Designing a minibinder for RecX

The target is the regulatory protein RecX from Psychromonas, or possibly one domain of it.

Target sequence: MFANKPIKIAKDIEGVRRSALWHLSRRDHSQAELLKKLQRKTDNNDWIESVINECLDFNYLNDQRFADSFIRNAQNKGHGPARIQQDLKIKGIGEPLIKKAFAENQFNYIDAAEQLLNNKYNEAIVTTNLKQKAMGFLQAKGHRFDTISLAIEAHNALYPTPSFSSVDEASSLLSKKFKHEITDSKQVNKALRYLVSNGYDYSKSNQAIKLFNQQLADEA

The starting binder has 67 residues and three helices: DDDDDDDDDRDDDDQIEILRKRLPKIQPMLIRFRRDGDGSDEDKISSAERRIAIIIELIGRLIAALQ

Here is the predicted structure of the unmutated complex.
Amino acid sequence: MFANKPIKIAKDIEGVRRSALWHLSRRDHSQAELLKKLQRKTDNNDWIESVINECLDFNYLNDQRFADSFIRNAQNKGHGPARIQQDLKIKGIGEPLIKKAFAENQFNYIDAAEQLLNNKYNEAIVTTNLKQKAMGFLQAKGHRFDTISLAIEAHNALYPTPSFSSVDEASSLLSKKFKHEITDSKQVNKALRYLVSNGYDYSKSNQAIKLFNQQLADEA
Amino acid sequence: DDDDDDDDDRDDDDQIEILRKRLPKIQPMLIRFRRDGDGSDEDKISSAERRIAIIIELIGRLIAALQ
């Protein structure tokens, strides 16, 4: 039994077209990805160019659509922007389109990084060894240092020591303005702006929102 | 990551069979998005419609190539 079949070479432009449609039937592709796959089927660049132009005309290829979908899927997997940007570059997406795709897909990377830490660690990350391990873990996911620092701080707030006072104060301040759990993105942004305007940093503000929601759930 | 095997080395009959099996997997997703969606699913609807169109076109071209 063969380990691998020989590559089936296209005899005409129709064979190139069928190969393109085969790949696109499985999933969306960037233009550069499909180009690379068609180059394995033929040396005829005129056929490849013609087929790619047809796919563009039919909207079977669209790099902006590809980048937007790629970013959303990567964000849902917990990847940070450095890895997502690198992966998009590998897929042949240009820098202007990468910037546009990030702008159109705003995402809370701090919260996602914190959730990764909460799932992986059941203790505060305070020793040098644990900090190095957590940083390496999140860096491999593509998170930036400022995001990692804030995510570790937010994770550690779940394992309290006697230094609660700033977060408790911020959570109490929220009760003056909010009566219900702060769960949708509009309410979260409103709460963040409120706390930041009152002198709390972004990390403590996020922790205070979580504490506020927990305290409301406990009272219900 | 969607690493593709280059499975277009398969015989045309095998490709037709694979493609026919994919349609039943896509159609329920499209029906669910249209019924239950709130407009934010428009990208998913458009993606499913595009995949169905590509599959149908490819099956037709494979059948023609066998004749």
């Amino acid at each position: 039994m063969f380990a691998n079949k020989p590559i089936k070479i296209a005899k005409d432009i129709e064979g190139v077209r069928r190969s393109a449609l085969w790949h696109l039937s499985r999933r969306d592709h960037s233009q550069a990805e499909l180009l690379k796959k068609l180059q394995r089927k033929t040396d005829n660049n005129d056929w490849i160019e013609s087929v790619i132009n047809e796919c563009l005309d039919f909207n079977y290829l669209n790099d902006q659509r590809f980048a937007d979908s790629f970013i959303r899927n990567a964000q849902n997997k917990g990847h940070g922007p450095a890895r997502i940007q690198q992966d998009l570059k590998i897929k042949g997406i240009g820098e202007p389109l990468i910037k546009k795709a990030f702008a159109e897909n705003q995402f809370n990377y701090i919260d996602a990084a914190e959730q990764l830490l909460n799932n992986k660690y059941n203790e505060a990350i305070v020793t040098t060894n644990l900090k190095q391990k957590a940083m390496g873990f999140l860096q491999a996911k593509g998170h930036r240092f400022d995001t990692i620092s804030l995510a570790i701080e937010a994770h550690n707030a779940l394992y309290p020591t006697p230094s609660f006072s700033s977060v408790d104060e911020a959570s109490s301040l929220l009760s003056k303005k909010f009566k219900h759990e702060i769960t949708d993105s509009k309410q979260v942004n409103k709460a963040l702006r409120y706390l930041v305007s009152n002198g709390y940093d972004y990390s403590k503000s996020n922790q205070a929102i979580k504490l506020f929601n927990q305290q409301l759930a406990d009272e219900a | 990551d969607d690493d593709d095997d280059d499975d277009d080395d398969r015989d045309d009959d095998d490709q037709i069979e694979i493609l026919r099996k994919r349609l039943p997997k896509i159609q329920p997703m499209l029906i669910r998005f249209r019924r239950d969606g709130d407009g934010s699913d428009e990208d998913k609807i458009s993606s499913a419609e595009r995949r169905i169109a590509i599959i149908i076109e490819l099956i037709g071209r494979l059948i023609a190539a066998l004749q």

The site centers on a target helix bearing Arg18, Leu21, Trp22 and Ser25, with Tyr60 and many basic residues nearby. All structures and outcomes here come from computation, not measurement. Each round applies swaps to the parent sequence, the best design so far. Swapped residues are always the binder's, and their contact partners are the target's.

Q: Round 1 makes D11H, R50F, R51Y and E57M. Asp11 has no steady partner, Arg50 touches Tyr60 and Arg65, Arg51 hydrogen-bonds to Ser25's backbone, and Glu57 touches Leu21 and hydrogen-bonds to Tyr60. How does the interaction change?

A: It is predicted to be greatly diminished. No reliable complex emerges, so new contacts are unknown. Disturbing two hydrogen bonds on helix 3 may be responsible.

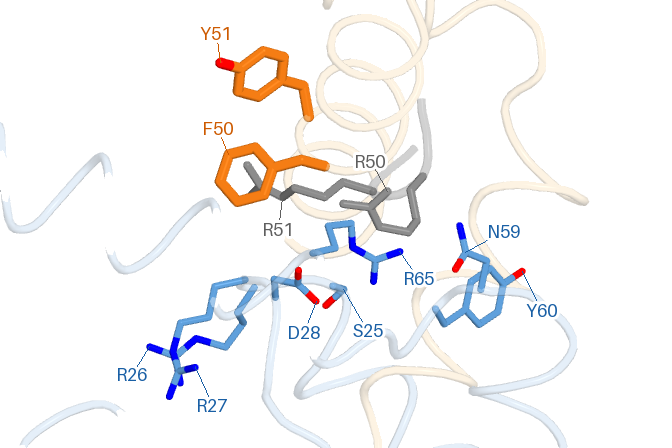
R50F and R51Y near target Ser25, Tyr60 and Arg65, with old side chains gray, new ones orange and target residues blue. Only one of the repeated predictions is pictured each time, with dashes for its possible hydrogen bonds; the discussion ignores those that don't recur across predictions.

Q: Round 2 makes D1G, D7N, D8N and L19V. Asp1 has no steady partner. Asp7, Asp8 and Leu19 touch Trp22, and Asp8 also bonds to Ser19 and Lys41. Which way does affinity shift?

A: Downward, by prediction. Val19 still meets Trp22, but both asparagines only graze the target. Neutral Asn8 cannot form the salt bridge to Lys41, a plausible cost.

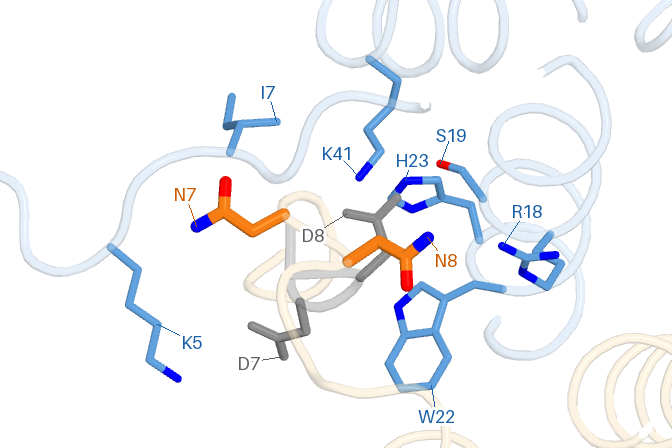
D7N and D8N with target Ser19, Trp22 and Lys41.

Q: Round 3 makes R22W, R51H, E57N and A65Y. Arg22 and Arg51 hydrogen-bond to Ser25, Glu57 meets Leu21 and Tyr60, and Ala65 brushes Arg18. Would dropping this variant mean missing a better binder?

A: No, predicted binding declines sharply. Asn57 preserves its predecessor's contacts and Tyr65 rests against Arg18, but binder Trp22 finds no steady partner and His51 only skims Leu24. Losing both bonds to target Ser25 is a likely cause.

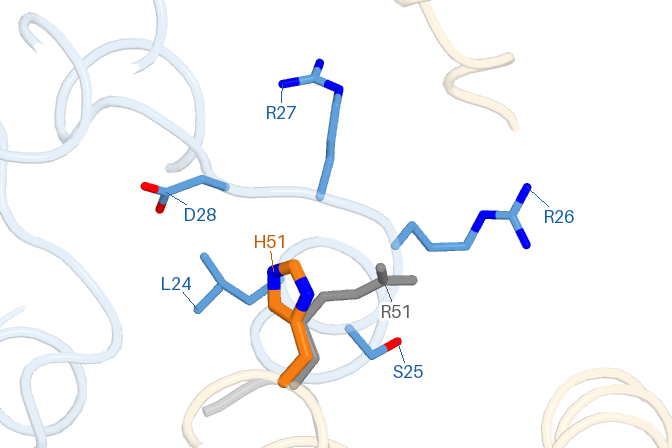
R51H with target Leu24, Ser25 and Arg26.

Q: Round 4 makes I18L, L19F, D43F and I54Q. Ile18 and Leu19 lie against Trp22, Asp43 pairs with Arg72, and Ile54 touches Leu21, Leu24, Ser25 and Tyr60. What happens to the interaction?

A: It is predicted to weaken greatly, with no dependable placement of the binder. Phe43 cannot form a salt bridge, and polar glutamine may suit the mostly nonpolar patch poorly.

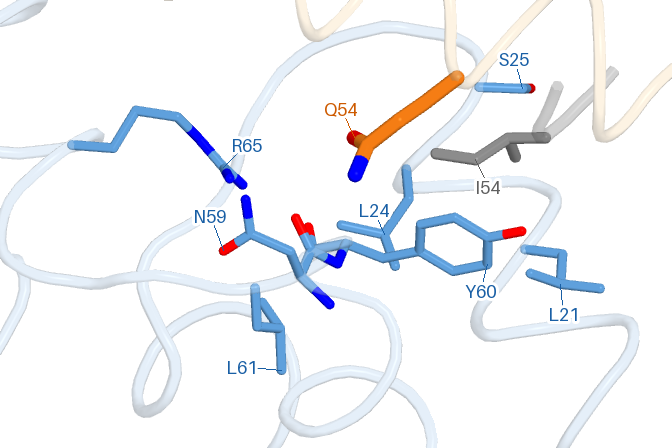
I54Q with target Leu21, Leu24, Ser25 and Tyr60.

Q: Round 5 makes D6E, D7F, R34K and I54A. Asp6 pairs with Arg40, Asp7 touches Trp22, Arg34 has no steady partner, and Ile54 occupies the patch around Leu24. Where does affinity go?

A: Predicted affinity is about unchanged, and the parent sequence stays. Phe7 lies against Trp22, Ala54 retains Leu24 and Ser25, and Glu6 and Lys34 have no lasting contacts. Position 54 apparently needs little bulk, though gains and losses could be cancelling.

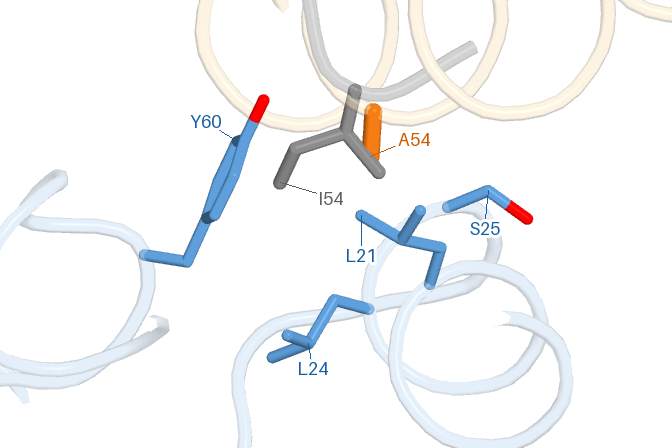
I54A with target Leu21, Leu24, Ser25 and Tyr60.

Q: Round 6 makes I55K and E57H. Ile55 brushes Ser25, while Glu57 meets Leu21 and Tyr60. Would discarding the pair forfeit a better binder?

A: No, modelled binding falls steeply. Lys55 bonds to Ser25's backbone, and His57 touches Phe58 and bonds to Tyr60. However, the binder shifts and its Asp43 loses target Arg72. Extra positive charge may sit badly on this basic surface.

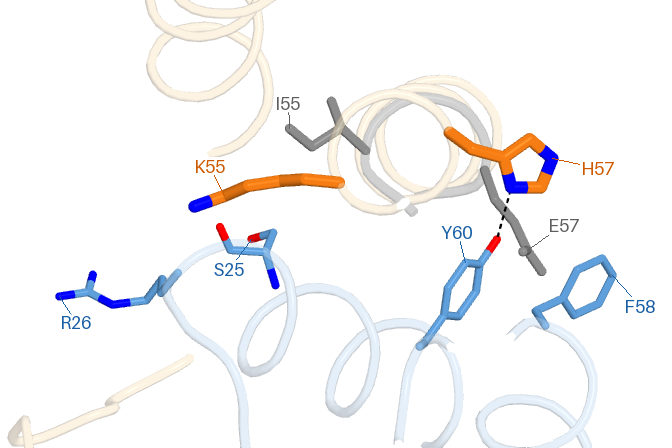
I55K and E57H with target Ser25, Arg26, Phe58 and Tyr60.

Q: Round 7 makes D4Y, D9Q, L19G and E57L. Asp4 pairs with Arg27 and Lys37, Asp9 meets Ile7, Lys8 and Lys41, Leu19 touches Trp22, and Glu57 meets Leu21 and Tyr60. How is the interaction altered?

A: It is expected to be much weaker, and the binding arrangement is unresolved. Gly19 may loosen helix 2, and leucine cannot hydrogen-bond to target Tyr60.

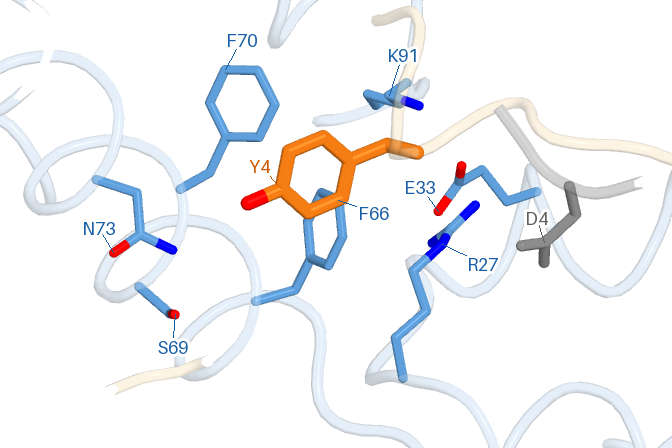
D4Y with target Arg27, Glu33 and Phe70.

Q: Round 8 makes D8E, D13E, I54A and E57H. Asp8 meets Ser19, Trp22 and Lys41, Asp13 has no steady partner, Ile54 covers the Leu24 patch, and Glu57 meets Leu21 and Tyr60. Which way does affinity move?

A: Upward, by prediction, and all four swaps enter the parent sequence. Glu8 keeps its predecessor's partners and adds a hydrogen bond to His23. His57 adds Phe58 while retaining Leu21 and Tyr60. Ala54 touches Leu24 and Ser25, and Glu13 stays free. Longer reach at 8 and a ring at 57 may both help. Histidine's presence here also casts suspicion on Lys55 in round 6.

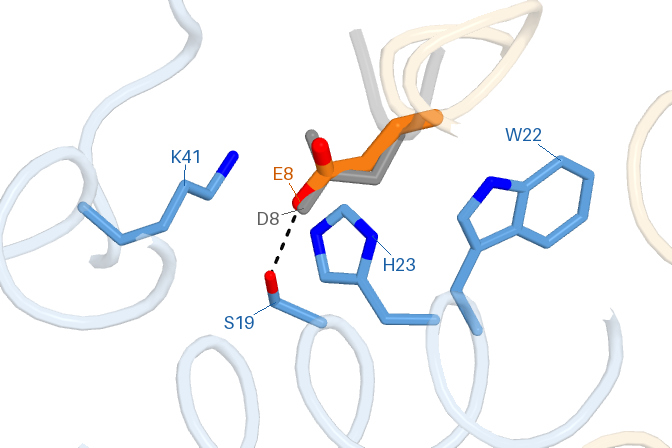
D8E with target Ser19, Trp22, His23 and Lys41.

Q: Round 9 makes D6E, L19K, R22P and L62A. Asp6 now lacks a steady partner, Leu19 touches Trp22, Arg22 bonds to Ser25 beside Arg26, and Leu62 touches Arg18. Would skipping this variant lose a better binder?

A: No, predicted binding is far poorer, and no trustworthy complex forms. Proline probably disrupts helix 2, while the swaps at 19 and 62 remove nonpolar surface.

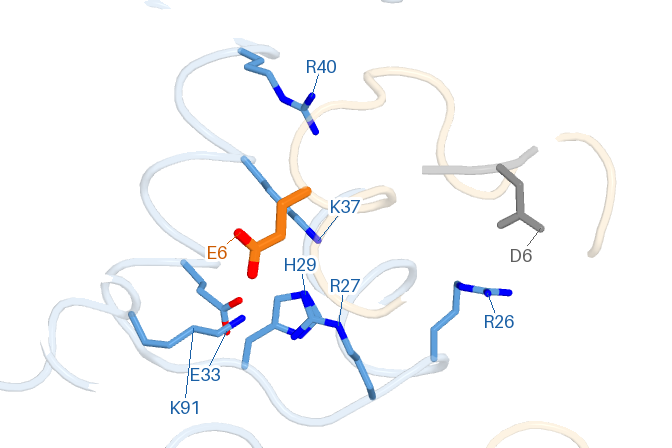
D6E with target Arg27, Lys37 and Arg40.

Q: Round 10 makes D7F and D12F. Asp7 touches Trp22, and Asp12 forms a salt bridge with Arg18. What becomes of the interaction?

A: It is predicted to be enhanced, and both swaps carry forward. Phe7 lies against Trp22 and Phe12 against Arg18, although binder Asp9 loses its bridge to Lys41. Aromatic rings suit the flat faces of tryptophan and arginine, which may outweigh the lost charge pairs.

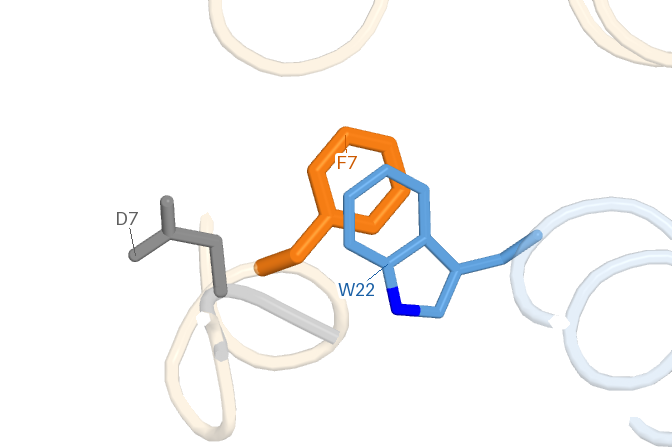
D7F with target Trp22.

Q: Round 11 makes D4N, F7M, D9W and R51W. Asp4 and Phe7 touch Trp22, Asp9 grazes Lys8, and Arg51 lies along Ser25 and Arg26. Does affinity rise or fall?

A: It likely falls a long way, and the binder's position is uncertain. Bulky Trp51 may fit poorly where a flexible arginine lay, echoing earlier rings there.

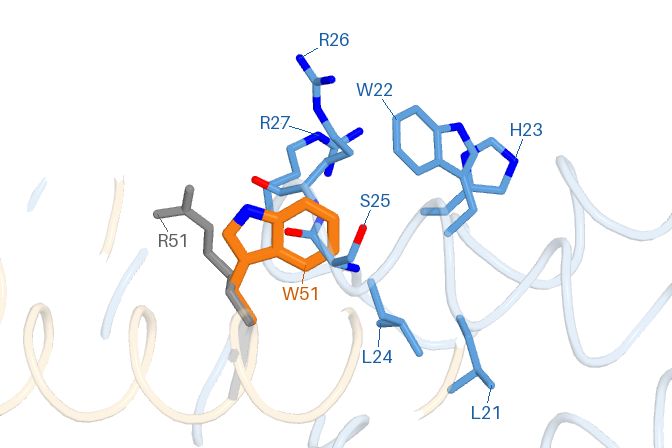
R51W with target Leu24, Ser25 and Arg26.

Q: Round 12 makes D4A, D5E, D9A and P28A. Asp4 touches Trp22, Asp9 grazes Lys8, and Asp5 and Pro28 have no steady partners. Would leaving these out mean missing a better binder?

A: Yes, predicted binding improves, and all four join the parent sequence. Glu5 reaches Arg40, Ala4 stays against Trp22, and Ala9 and Ala28 make no lasting contact. Binder Arg51 regains its bond to Ser25, while Glu8 loses Ser19 and Trp22. The new salt bridge may help, as may alanine's preference for helices.

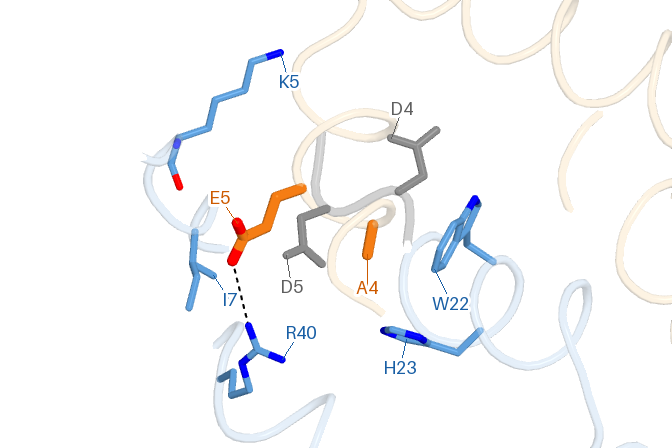
D4A and D5E with target Trp22 and Arg40.

Q: Round 13 makes D6Q and R61N. Asp6 now pairs with Lys5, and Arg61 pairs with Glu14 while lying against positively charged Arg17. How does the interaction respond?

A: It is predicted to be essentially unaltered, so neither swap is kept. Gln6 loses its partner, while Asn61 hydrogen-bonds to Glu14 and Arg18. Those bonds and reduced repulsion may offset the two lost salt bridges.

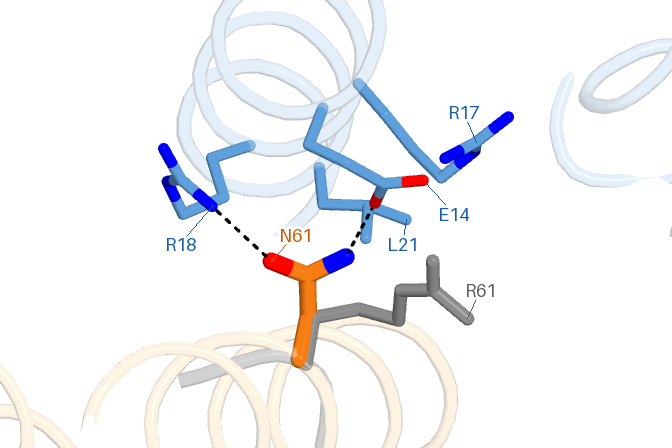
R61N with target Glu14, Arg17 and Arg18.

Q: Round 14 makes D3Y, E8F, R50Y and L58E. Asp3 pairs with Arg26, Glu8 with Lys41, and Arg50 with Asp28 beside Arg65. Leu58 touches Arg18, Leu21 and Trp22. In which direction does affinity shift?

A: Predicted affinity drops. Tyr3 has no steady partner, Phe8 meets Ser19 and Trp22, Tyr50 meets Asn59 and Arg65, and Glu58 retains Leu21 and Trp22. These contacts apparently cannot repay three lost salt bridges and a charge on a nonpolar patch.

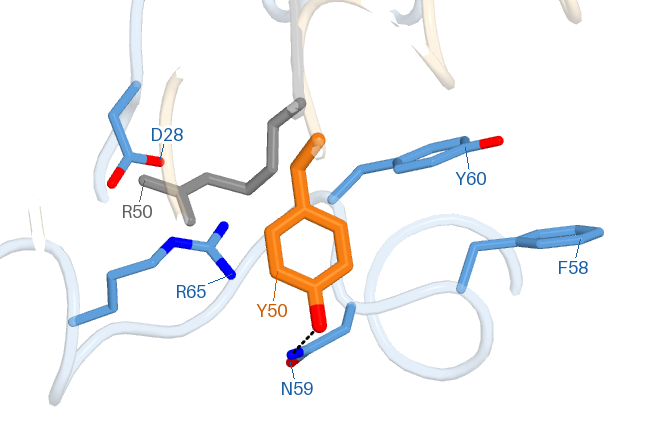
R50Y with target Asp28, Asn59 and Arg65.

Q: Round 15 makes F12D, A53I, H57Y and L58Q. Phe12 touches Arg18, Ala53 touches Tyr60, His57 meets Leu21, Phe58 and Tyr60, and Leu58 spans Arg18, Leu21 and Trp22. Would setting these aside cost a better binder?

A: No, computed binding declines greatly. Asp12 pairs with Arg18 and Ile53 retains Tyr60, but Tyr57 lacks the hydrogen bond to Tyr60. Gln58 touches Leu21 and bonds to Arg18's backbone, yet loses Trp22. Binder position 58 again appears to dislike polarity.

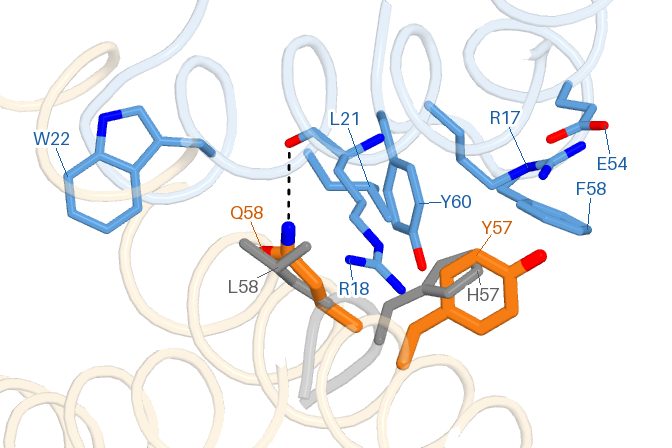
H57Y and L58Q with target Leu21, Trp22, Phe58 and Tyr60.

Q: Round 16 makes A4L, R22K, R51F and L62E. Ala4 touches Trp22, Arg22 bonds to Ser25, Arg51 bonds to the backbone of Ser25 and Arg26, and Leu62 touches Arg18. What is the effect on the interaction?

A: It is predicted to be greatly diminished. Leu4 meets His23, Lys22 only brushes the target, and Glu62 loses contact. Phe51 lies along Leu24 through Arg27, but its ring cannot replace arginine's hydrogen bonds, which probably matters.

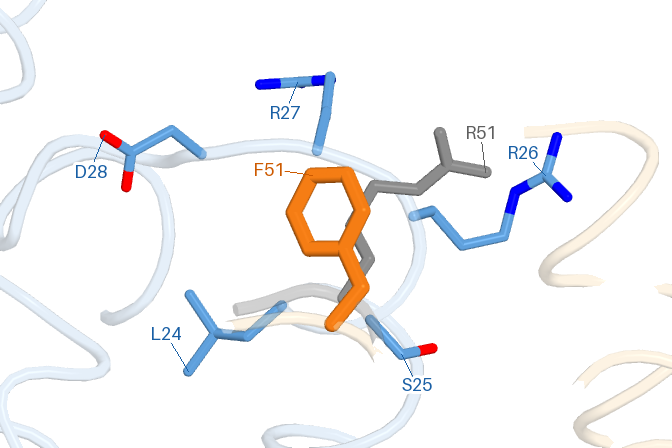
R51F with target Leu24, Ser25, Arg26 and Arg27.

Q: Round 17 makes D6F, F7M, D43R and L62V. Asp6 pairs with Lys5, Phe7 touches Trp22, Asp43 meets Ser69 and pairs with Arg72, and Leu62 touches Arg18. Where does affinity head?

A: Downward, by prediction. Phe6 and Met7 both reach Trp22, but Val62 scarcely meets Arg18, and the binder shifts. Arg43 pairs with target Asp68 while crowding Arg72, so repulsion may contribute.

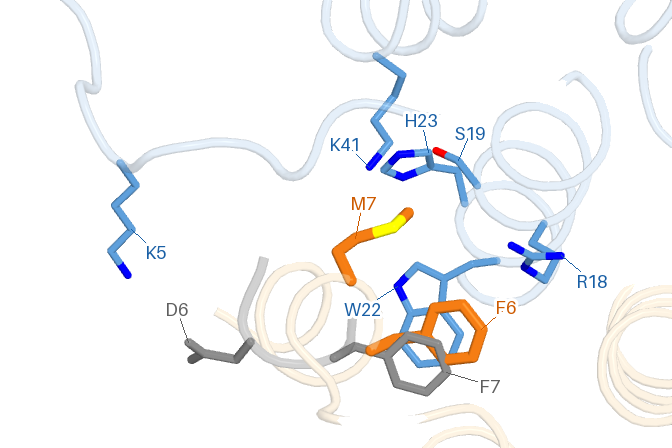
D6F and F7M with target Lys5, Ser19 and Trp22.

The best design is the parent sequence from round 12, combining the swaps of rounds 8, 10 and 12. Its interface is confidently modelled, and it is predicted to bind far better than the start.

Final sequence: DDDAEDFEARDFEDQIEILRKRLPKIQAMLIRFRRDGDGSDEDKISSAERRIAAIIHLIGRLIAALQ

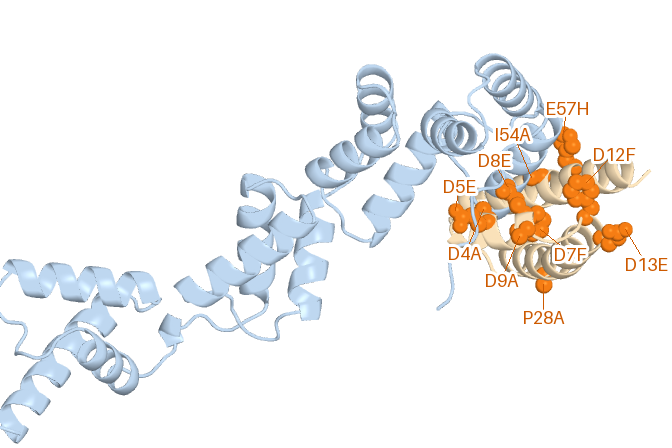
The final complex, with the target pale blue, the binder pale orange and side chains that differ from the start as orange spheres.

Because swaps always come in groups, individual preferences remain inferences. The predictions favor nonpolar cover for target Arg18, Leu21 and Trp22, supplied by binder Phe7, Phe12, Leu58 and Leu62. Small alanine suffices at binder 54, and His57 offers both a ring for target Phe58 and a hydrogen bond to Tyr60.

They also favor binder Arg22 and Arg51 for hydrogen bonds to target Ser25, and Arg50 opposite target Asp28. Around the edge, binder acids at 3, 5, 8 and 43 pair with target Arg26, Arg40, Lys41 and Arg72, respectively. Binder positions 6 and 61 appear more forgiving.

The predictions argue against rings at binder 50 or 51, polar residues at 58, lysine at 55, and removing the acids at 8 or 43. Every variant replacing binder Leu19, Arg22 or Leu62 is also predicted to bind less well.